Single swaps in a minibinder against the glycerol uptake operon antiterminator

The starting design is a 63-residue minibinder with four helices, each of which touches the target, the glycerol uptake operon antiterminator regulatory protein from Bacillales. None of these binders has been made or tested, and both structures and binding effects are predictions.

Target sequence: MGKKIIPAIRNMKDFDDVLKTDHELIIFLETRLSQLESTVKYAKQHKKKVLIHADLVQGLKVDEYGLEYLIHNVKVDGIISTKANVIASAKKHNIIGIQRLFALDSHALNHNLNICKKIKPDYIEILPGVIPDIIKKIYDETGIPIIAGGLIRTEKDVDNAINSSAYAVTTSNKDLW

Starting design: HYSEASKDEARQYARNFFGVKGAEFFISLMNDEEMDRLTEIYLEAKARGELGDPDDLFDRFFT

Co-folded model of the target and the binder:
Amino acid sequence: MGKKIIPAIRNMKDFDDVLKTDHELIIFLETRLSQLESTVKYAKQHKKKVLIHADLVQGLKVDEYGLEYLIHNVKVDGIISTKANVIASAKKHNIIGIQRLFALDSHALNHNLNICKKIKPDYIEILPGVIPDIIKKIYDETGIPIIAGGLIRTEKDVDNAINSSAYAVTTSNKDLW
Amino acid sequence: HYSEASKDEARQYARNFFGVKGAEFFISLMNDEEMDRLTEIYLEAKARGELGDPDDLFDRFFT
């Protein structure tokens, strides 16, 4: 990962703005399959590495064939998913695998952390990213680099996450890019 | 802007997924715009008969 902020692009109107930044790594959120290949190609021409939230690509079933399309045709640099089998498959193909975890139900969280210890994603994205104690706990328990995402509004929110051992923060808030 | 009844449905959906304590903390973190966004996503999923996978709904919300 390069910088501490990873821009997450929800709205394609912000795409050109993010390409002008120095951020090396970007995330596409809620993309459409028909636009995906050309959009990723254009981002790469601007020296960006692209992460895709695979579960939110409209028109794509995220099975072995959908993952093959993302990896070999679209040529994404990494995949974000809440589904552990998707992340395990991404790792088999030697691309970045980021496991999303929702940190609000401690029982479900513990179950998902045990799964993470087995599949060993390259990063864990914790949502919401504004609970510093949870960020620290998950990092201490897993040793896996943490990306804090969701409900990040201010520079203080970013600082709190980083100070709690988050490797990076994701945000769609342009004011923080 | 959504009715309080529609917002309450979305809040209850969150309680069913995160549990009461987790959902109340989550709801306390949100501003009005974020609550409207959650309600919109919930109502769209409900209209399509797609409430069976809470992970997908909250994936969209946090995006």
């Amino acid at each position: 990962m390069g910088k501490k902020i990873i821009p997450a692009i929800r709205n394609m109107k912000d795409f050109d703005d993010v390409l002008k930044t120095d951020h090396e790594l970007i995330i596409f959120l809620e993309t459409r399959l028909s636009q995906l290949e050309s959009t990723v190609k254009y981002a790469k021409q601007h020296k960006k590495k692209v992460l895709i939230h695979a579960d939110l690509v409209q028109g794509l079933k995220v099975d072995e064939y959908g993952l093959e399309y993302l990896i070999h045709n679209v040529k994404v640099d990494g995949i974000i998913s809440t589904k552990a089998n998707v992340i395990a498959s991404a790792k088999k193909h030697n691309i970045i695998g980021i496991q999303r975890l929702f940190a609000l139900d401690s029982h479900a969280l513990n179950h998902n952390l045990n799964i993470c210890k087995k599949i060993k994603p390259d990063y864990i994205e914790i949502l919401p990213g504004v609970i510093p104690d949870i960020i620290k706990k998950i990092y201490d328990e897993t040793g896996i680099p943490i990306i804090a995402g969701g409900l990040i509004r201010t520079e203080k929110d970013v600082d709190n996450a980083i100070n709690s051992s988050a490797y990076a923060v994701t945000t769609s808030n342009k004011d923080l890019w | 802007h959504y009715s309080e009844a529609s917002k309450d449905e979305a809040r209850q959906y969150a309680r069913n997924f995160f549990g009461v304590k987790g959902a109340e903390f989550f709801i306390s973190l949100m501003n009005d715009e974020e609550m409207d966004r959650l309600t919109e996503i919930y109502l769209e999923a409900k209209a399509r008969g797609e409430l069976g996978d809470p992970d997908d709904l909250f994936d969209r919300f946090f995006t």

Binder helices 1 and 2 lay hydrophobic side chains across target F102, L104, I131 and L151. Helix 3 meets target R10, L151 and R153. Helix 4 and the tail cover mixed ground, from nonpolar target L56, F102 and L127 to charged E30, K83 and R100. Each mutant carries one swap in the running best, which is initially the starting design.

D55L replaces an aspartate in binder helix 4 that rests against target F102. The mutant and the running best are predicted to bind about the same. Leucine keeps F102 and adds target T82, while binder D59 loses its packing against target H53. The gain and the loss may offset each other, and the swap is not kept.

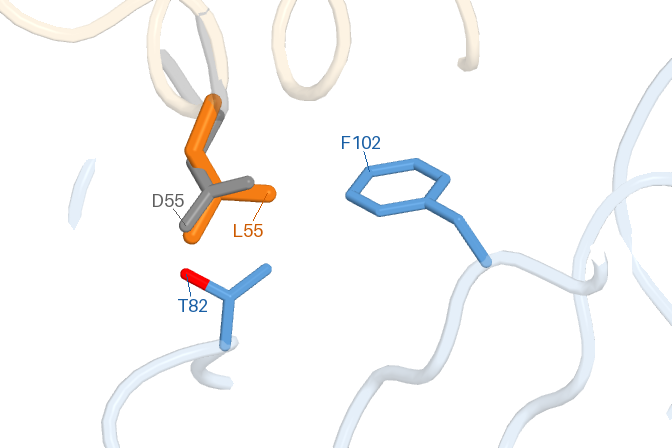
D55L is shown with the old side chain in gray, the new one in orange, and target T82 and F102 in blue. Throughout, dashed lines are the polar contacts of just the one model drawn; the text counts only contacts that most of the models share.

R60K changes a binder arginine in helix 4 that forms a salt bridge with target E30. The prediction marks it as probably neutral. Lysine lies against E30 without the bridge, and binder F18 picks up target F102. The bridge seems to contribute little, or the new packing compensates for it. R60 stays.

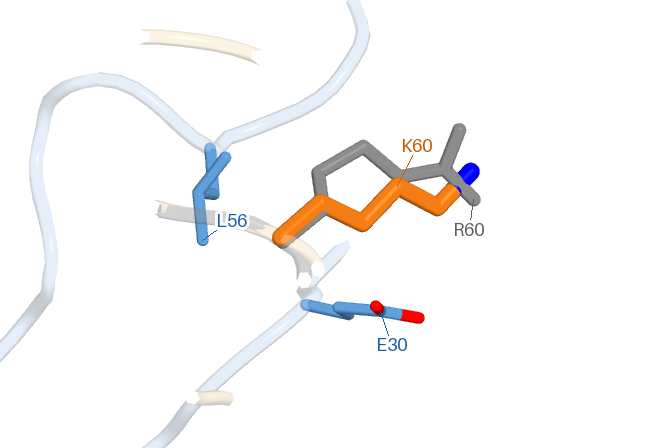
R60K is shown beside target E30 and L56.

L29V shortens a leucine in binder helix 2 that touches target L151 and has a backbone hydrogen bond with target R153. It appears inconsequential for predicted binding. Valine retains the hydrogen bond but gives up L151, which binder F26 now touches, perhaps filling in for it. The running best is unchanged.

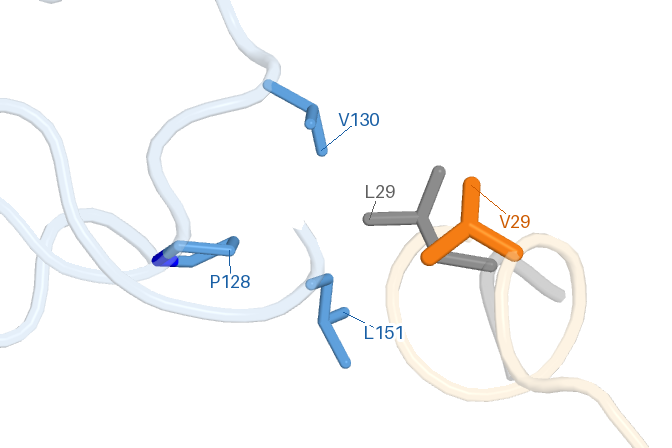
L29V is shown with target P128, V130 and L151.

E34F replaces the binder glutamate in helix 3 that lies against target L151 and forms a salt bridge with target R153. With phenylalanine there, predicted affinity falls. The mutant cannot be placed reliably on the target, so its contacts are unknown. Losing the charge that complements R153 is a plausible cause, and E34 is retained.

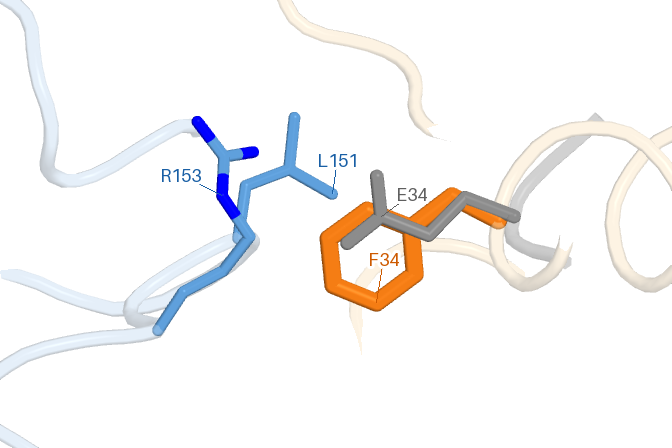
E34F is shown with target L151 and R153.

F18L removes an aromatic ring in binder helix 1 that contacts target L104. The binder is expected to engage the target much as before. Its modelled position is too uncertain to assign new contacts, though leucine may preserve enough hydrophobic character to serve here. The swap is not carried forward.

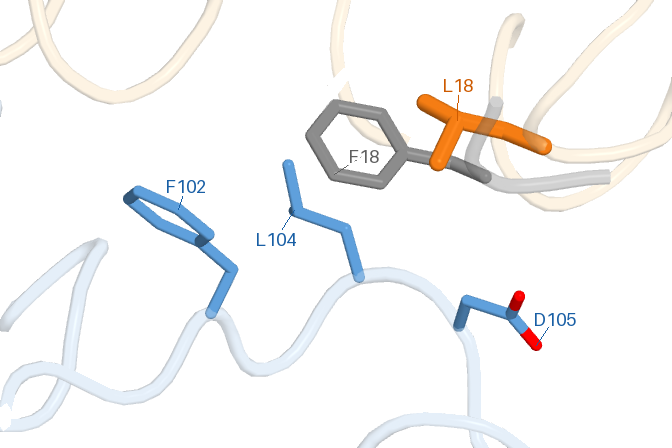
F18L is shown near target F102, L104 and D105.

L29R puts a long, charged side chain in place of the binder leucine that meets target L151 and R153. Against the running best, predicted binding is about level, and the leucine stays. No dependable arrangement emerges for this complex. Since valine is also tolerated, the side chain at binder position 29 probably matters little.

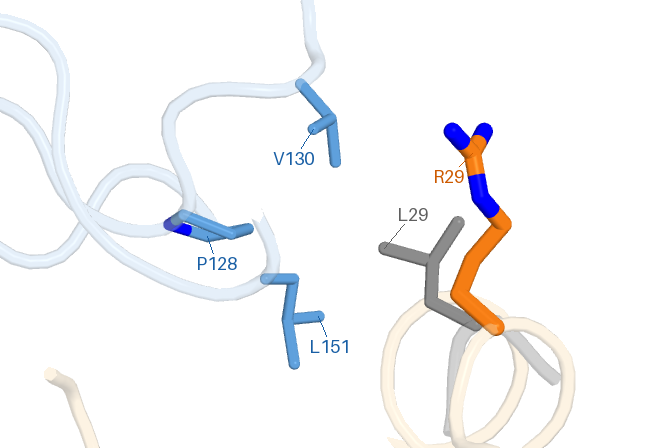
L29R is shown with target P128, V130 and L151.

D59L replaces a helix 4 aspartate of the binder that hydrogen-bonds to target H53, touches target L56, and holds target R100 through a salt bridge and a backbone hydrogen bond. It also sits near the like charge of target D55. The swap is computed to be roughly neutral and is not kept. Leucine nestles against target L56, T82, R100 and F102, while binder R37 stops packing against target R10. Nonpolar contact and relief from repulsion may repay the lost polar bonds.

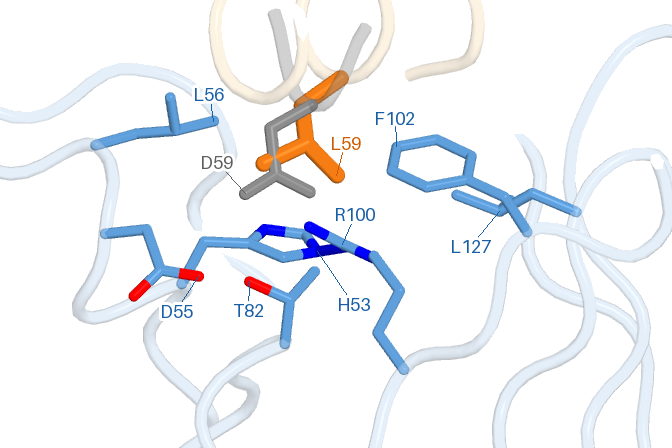
D59L is shown among target H53, D55, L56, T82, R100 and F102.

F26L trims a phenylalanine in binder helix 2 that leans on target L104. It appears beneficial to predicted binding, and the mutant becomes the running best. Leucine still touches L104, and binder F18 gains target F102. The smaller side chain may let the neighboring helices settle more comfortably, although the same F18 contact arises with R60K without a net benefit.

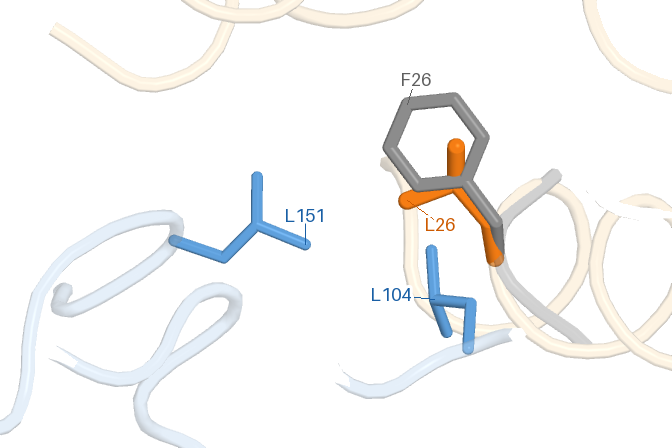
F26L is shown with target L104 and L151.

D59L is next made in the binder carrying L26, where the aspartate still bonds to target H53 and R100 and lies near target D55. With leucine in place, predicted affinity holds. It again meets target L56, T82, R100 and F102. Binder L29 shifts from target L151 to I131, binder R37 loses its packing with target R10, and binder D56 loses its salt bridge to target K83. The trade again looks even, and D59 remains.

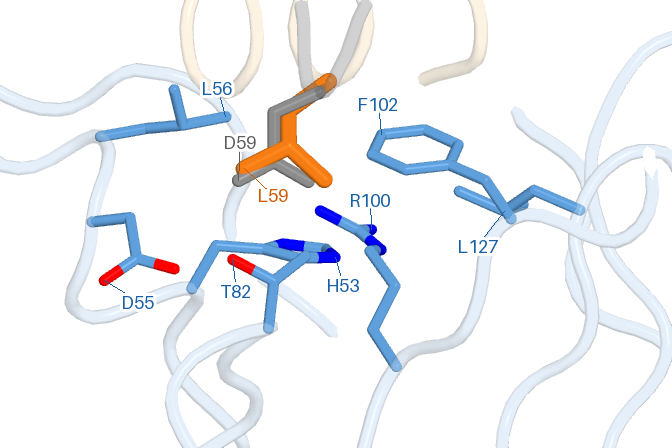
D59L is shown with target H53, D55, L56, T82, R100 and F102.

F58M substitutes a flexible chain for the ring in binder helix 4 that sits against target F102. The binder is now predicted to bind less readily, so F58 stays. Methionine also reaches F102, and the contacts alone do not explain the loss. A rigid aromatic face may fit the target's ring better.

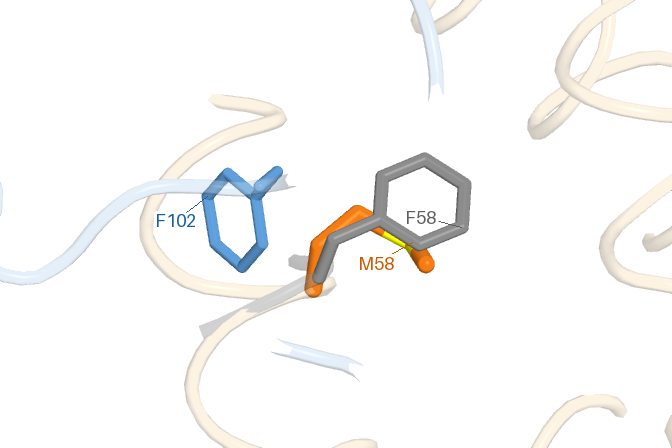
F58M is shown next to target F102.

R37D reverses the charge of a binder arginine in helix 3 that touches the similarly charged target R10. Compared with the running best, the mutant is predicted to bind about equally. Aspartate makes no lasting target contact, and binder L29 loses target L151. The repulsion is gone, but the short acid is probably unable to reach R10. The swap is set aside.

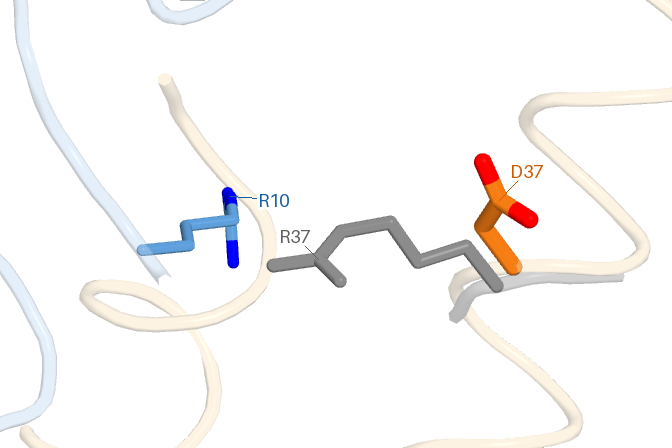
R37D is shown next to target R10.

F61E places an acid where a phenylalanine of binder helix 4 covers target L151. The prediction is a far worse binder, and F61 is retained. The complex has no trustworthy geometry from which to read contacts. A likely reason is that glutamate removes hydrophobic packing and would have to shed water to sit against a leucine.

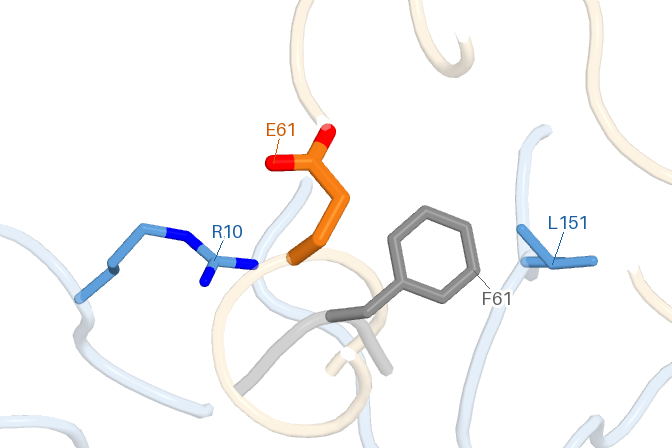
F61E is shown with target R10 and L151.

G22W adds a bulky ring to binder helix 2, where glycine only grazes target L104. It appears detrimental to predicted binding. Tryptophan hydrogen-bonds to the L104 backbone and contacts target L104, D105, I131 and I134, while binder L29 gains target V130 and binder T63 gains target L56. However, binder F18, L26 and D56 lose their respective links to target F102, L104 and K83. The ring seems to displace interactions worth more than those it adds, and G22 stays.

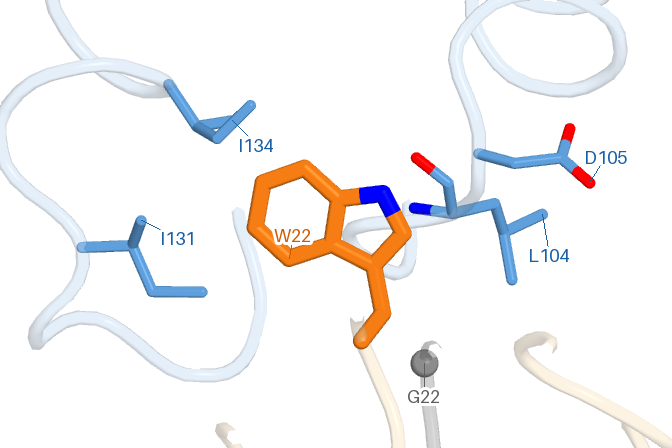
G22W is shown among target L104, D105, I131 and I134.

R60K is made in the L26 binder, whose arginine touches target E30 and L56 and forms a salt bridge with E30. The change is probably neutral for computed binding. Lysine keeps only the packing with E30. No compensating contact appears this time, which suggests that the bridge is dispensable. The running best keeps R60.

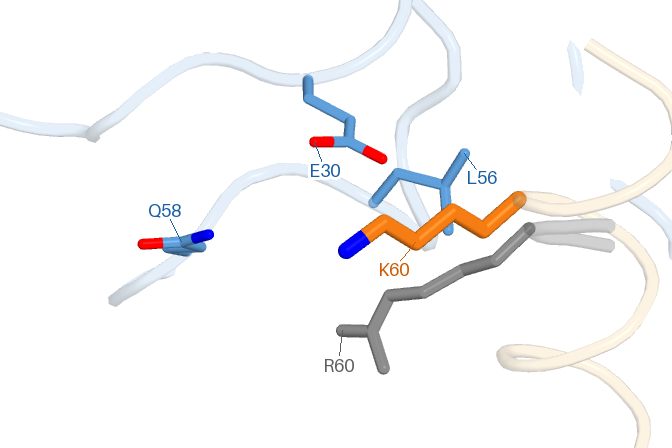
R60K is shown with target E30, L56 and Q58.

T63S removes a methyl group from the binder's C-terminal residue, which touches target L29, hydrogen-bonds to target R100 and has a backbone hydrogen bond with target R10. With serine there, predicted affinity rises, and S63 joins L26 in the running best. The contacts are unchanged and offer no explanation. Possibly the slimmer side chain makes the same bonds with less crowding.

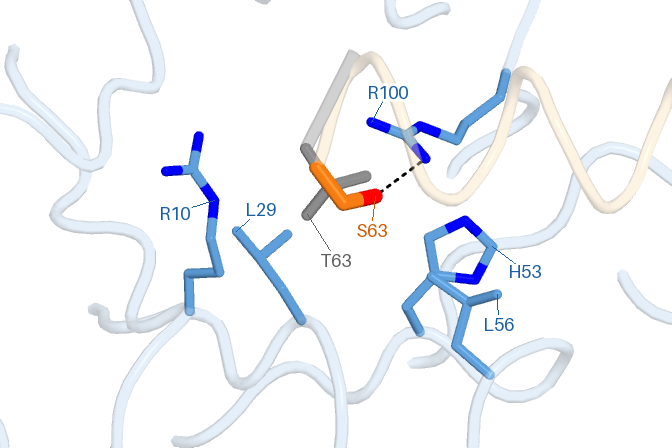
T63S is shown among target R10, L29, H53, L56 and R100.

L26W enlarges the binder leucine in helix 2 that rests on target L104. The binder is now expected to bind far less readily, and the swap is dropped. Its placement on the target is unresolved. Leucine outranks both phenylalanine and tryptophan at this position, which points to limited room for a large ring.

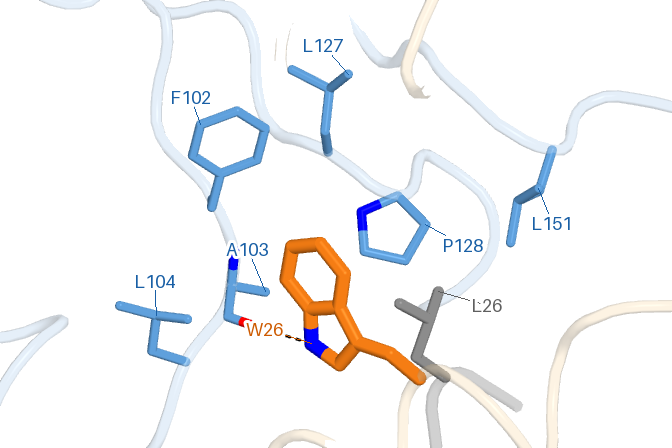
L26W is shown with target F102, A103, L104, L127, P128 and L151.

D56K reverses the charge of a binder aspartate in helix 4 that forms a salt bridge with target K83. Relative to the running best, the mutant is predicted to bind tighter, and K56 is carried forward. Lysine gives up the bridge and lies against target L56. Its long hydrocarbon stem may gain more from that leucine than the aspartate gains from pairing charges.

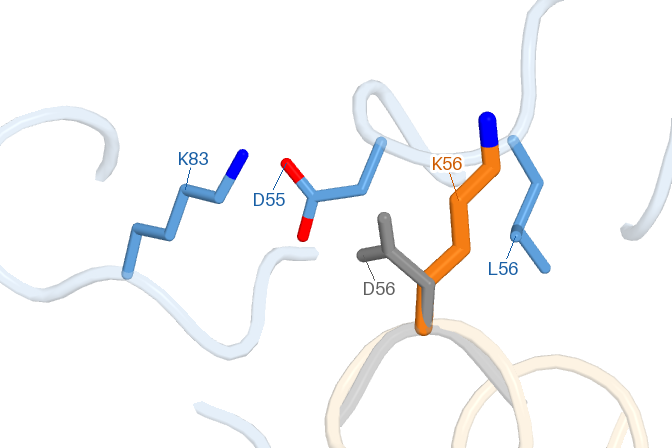
D56K is shown with target D55, L56 and K83.

D55E lengthens a binder aspartate in helix 4 that now only brushes target F102. The prediction indicates a better binder, and the swap is kept. Glutamate lies along target T82 and F102 and forms a salt bridge with target K83, while binder L29 gains target I131. The extra reach apparently lets it engage the lysine released by D56K. Leucine here also touches T82 and F102 without benefit, suggesting that the charge matters, although the two swaps are made in different backgrounds.

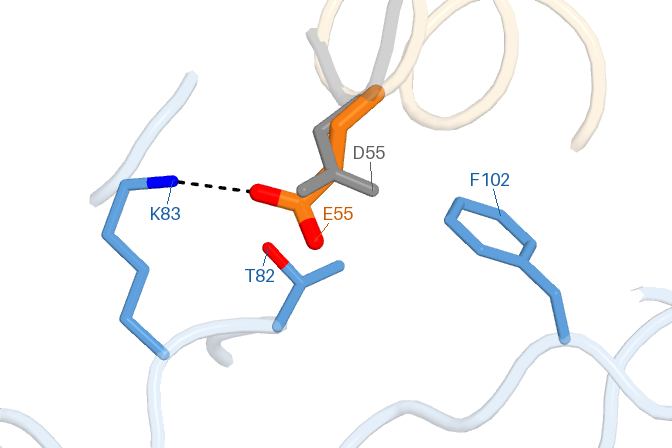
D55E is shown with target T82, K83 and F102.

The best design overall combines F26L, D55E, D56K and T63S. It is predicted to bind far better than the starting design, and its interface is modelled with confidence.

Final design: HYSEASKDEARQYARNFFGVKGAEFLISLMNDEEMDRLTEIYLEAKARGELGDPEKLFDRFFS

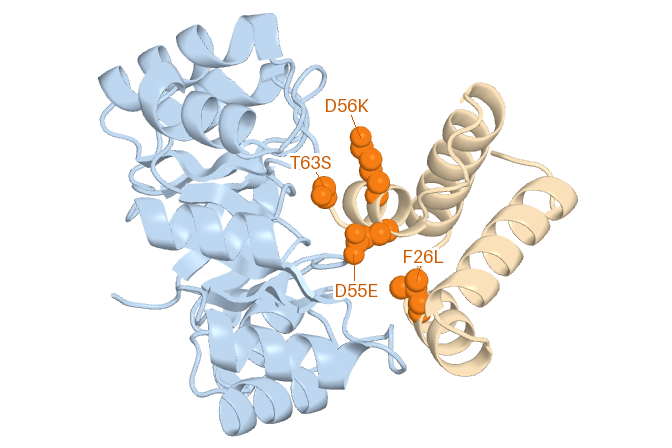
The final complex is shown with the target in pale blue, the binder in pale orange, and the side chains that differ from the start as orange spheres.

Against this target, the predictions favor hydrophobic side chains of the right size over F102, L104 and L151. Binder F58 and F61 appear to carry much of that interface, and phenylalanine is preferred to the replacement tried at each. Binder F17, F25 and F62 also cover nonpolar surface, but their importance is untested. Beside target L104, the predictions favor leucine at binder position 26 and glycine over tryptophan at 22.

Among the binder's polar positions, the favored residues are glutamate at 34 facing target R153, glutamate at 55 reaching target K83, lysine at 56 against target L56, and serine at 63 near target R10 and R100. Binder positions 18, 29, 37, 59 and 60 tolerate the swaps tried without gaining from them. The changes to avoid, on these predictions, are bulky rings at 22 or 26, an acid at 61, methionine at 58, and phenylalanine in place of the acid at 34.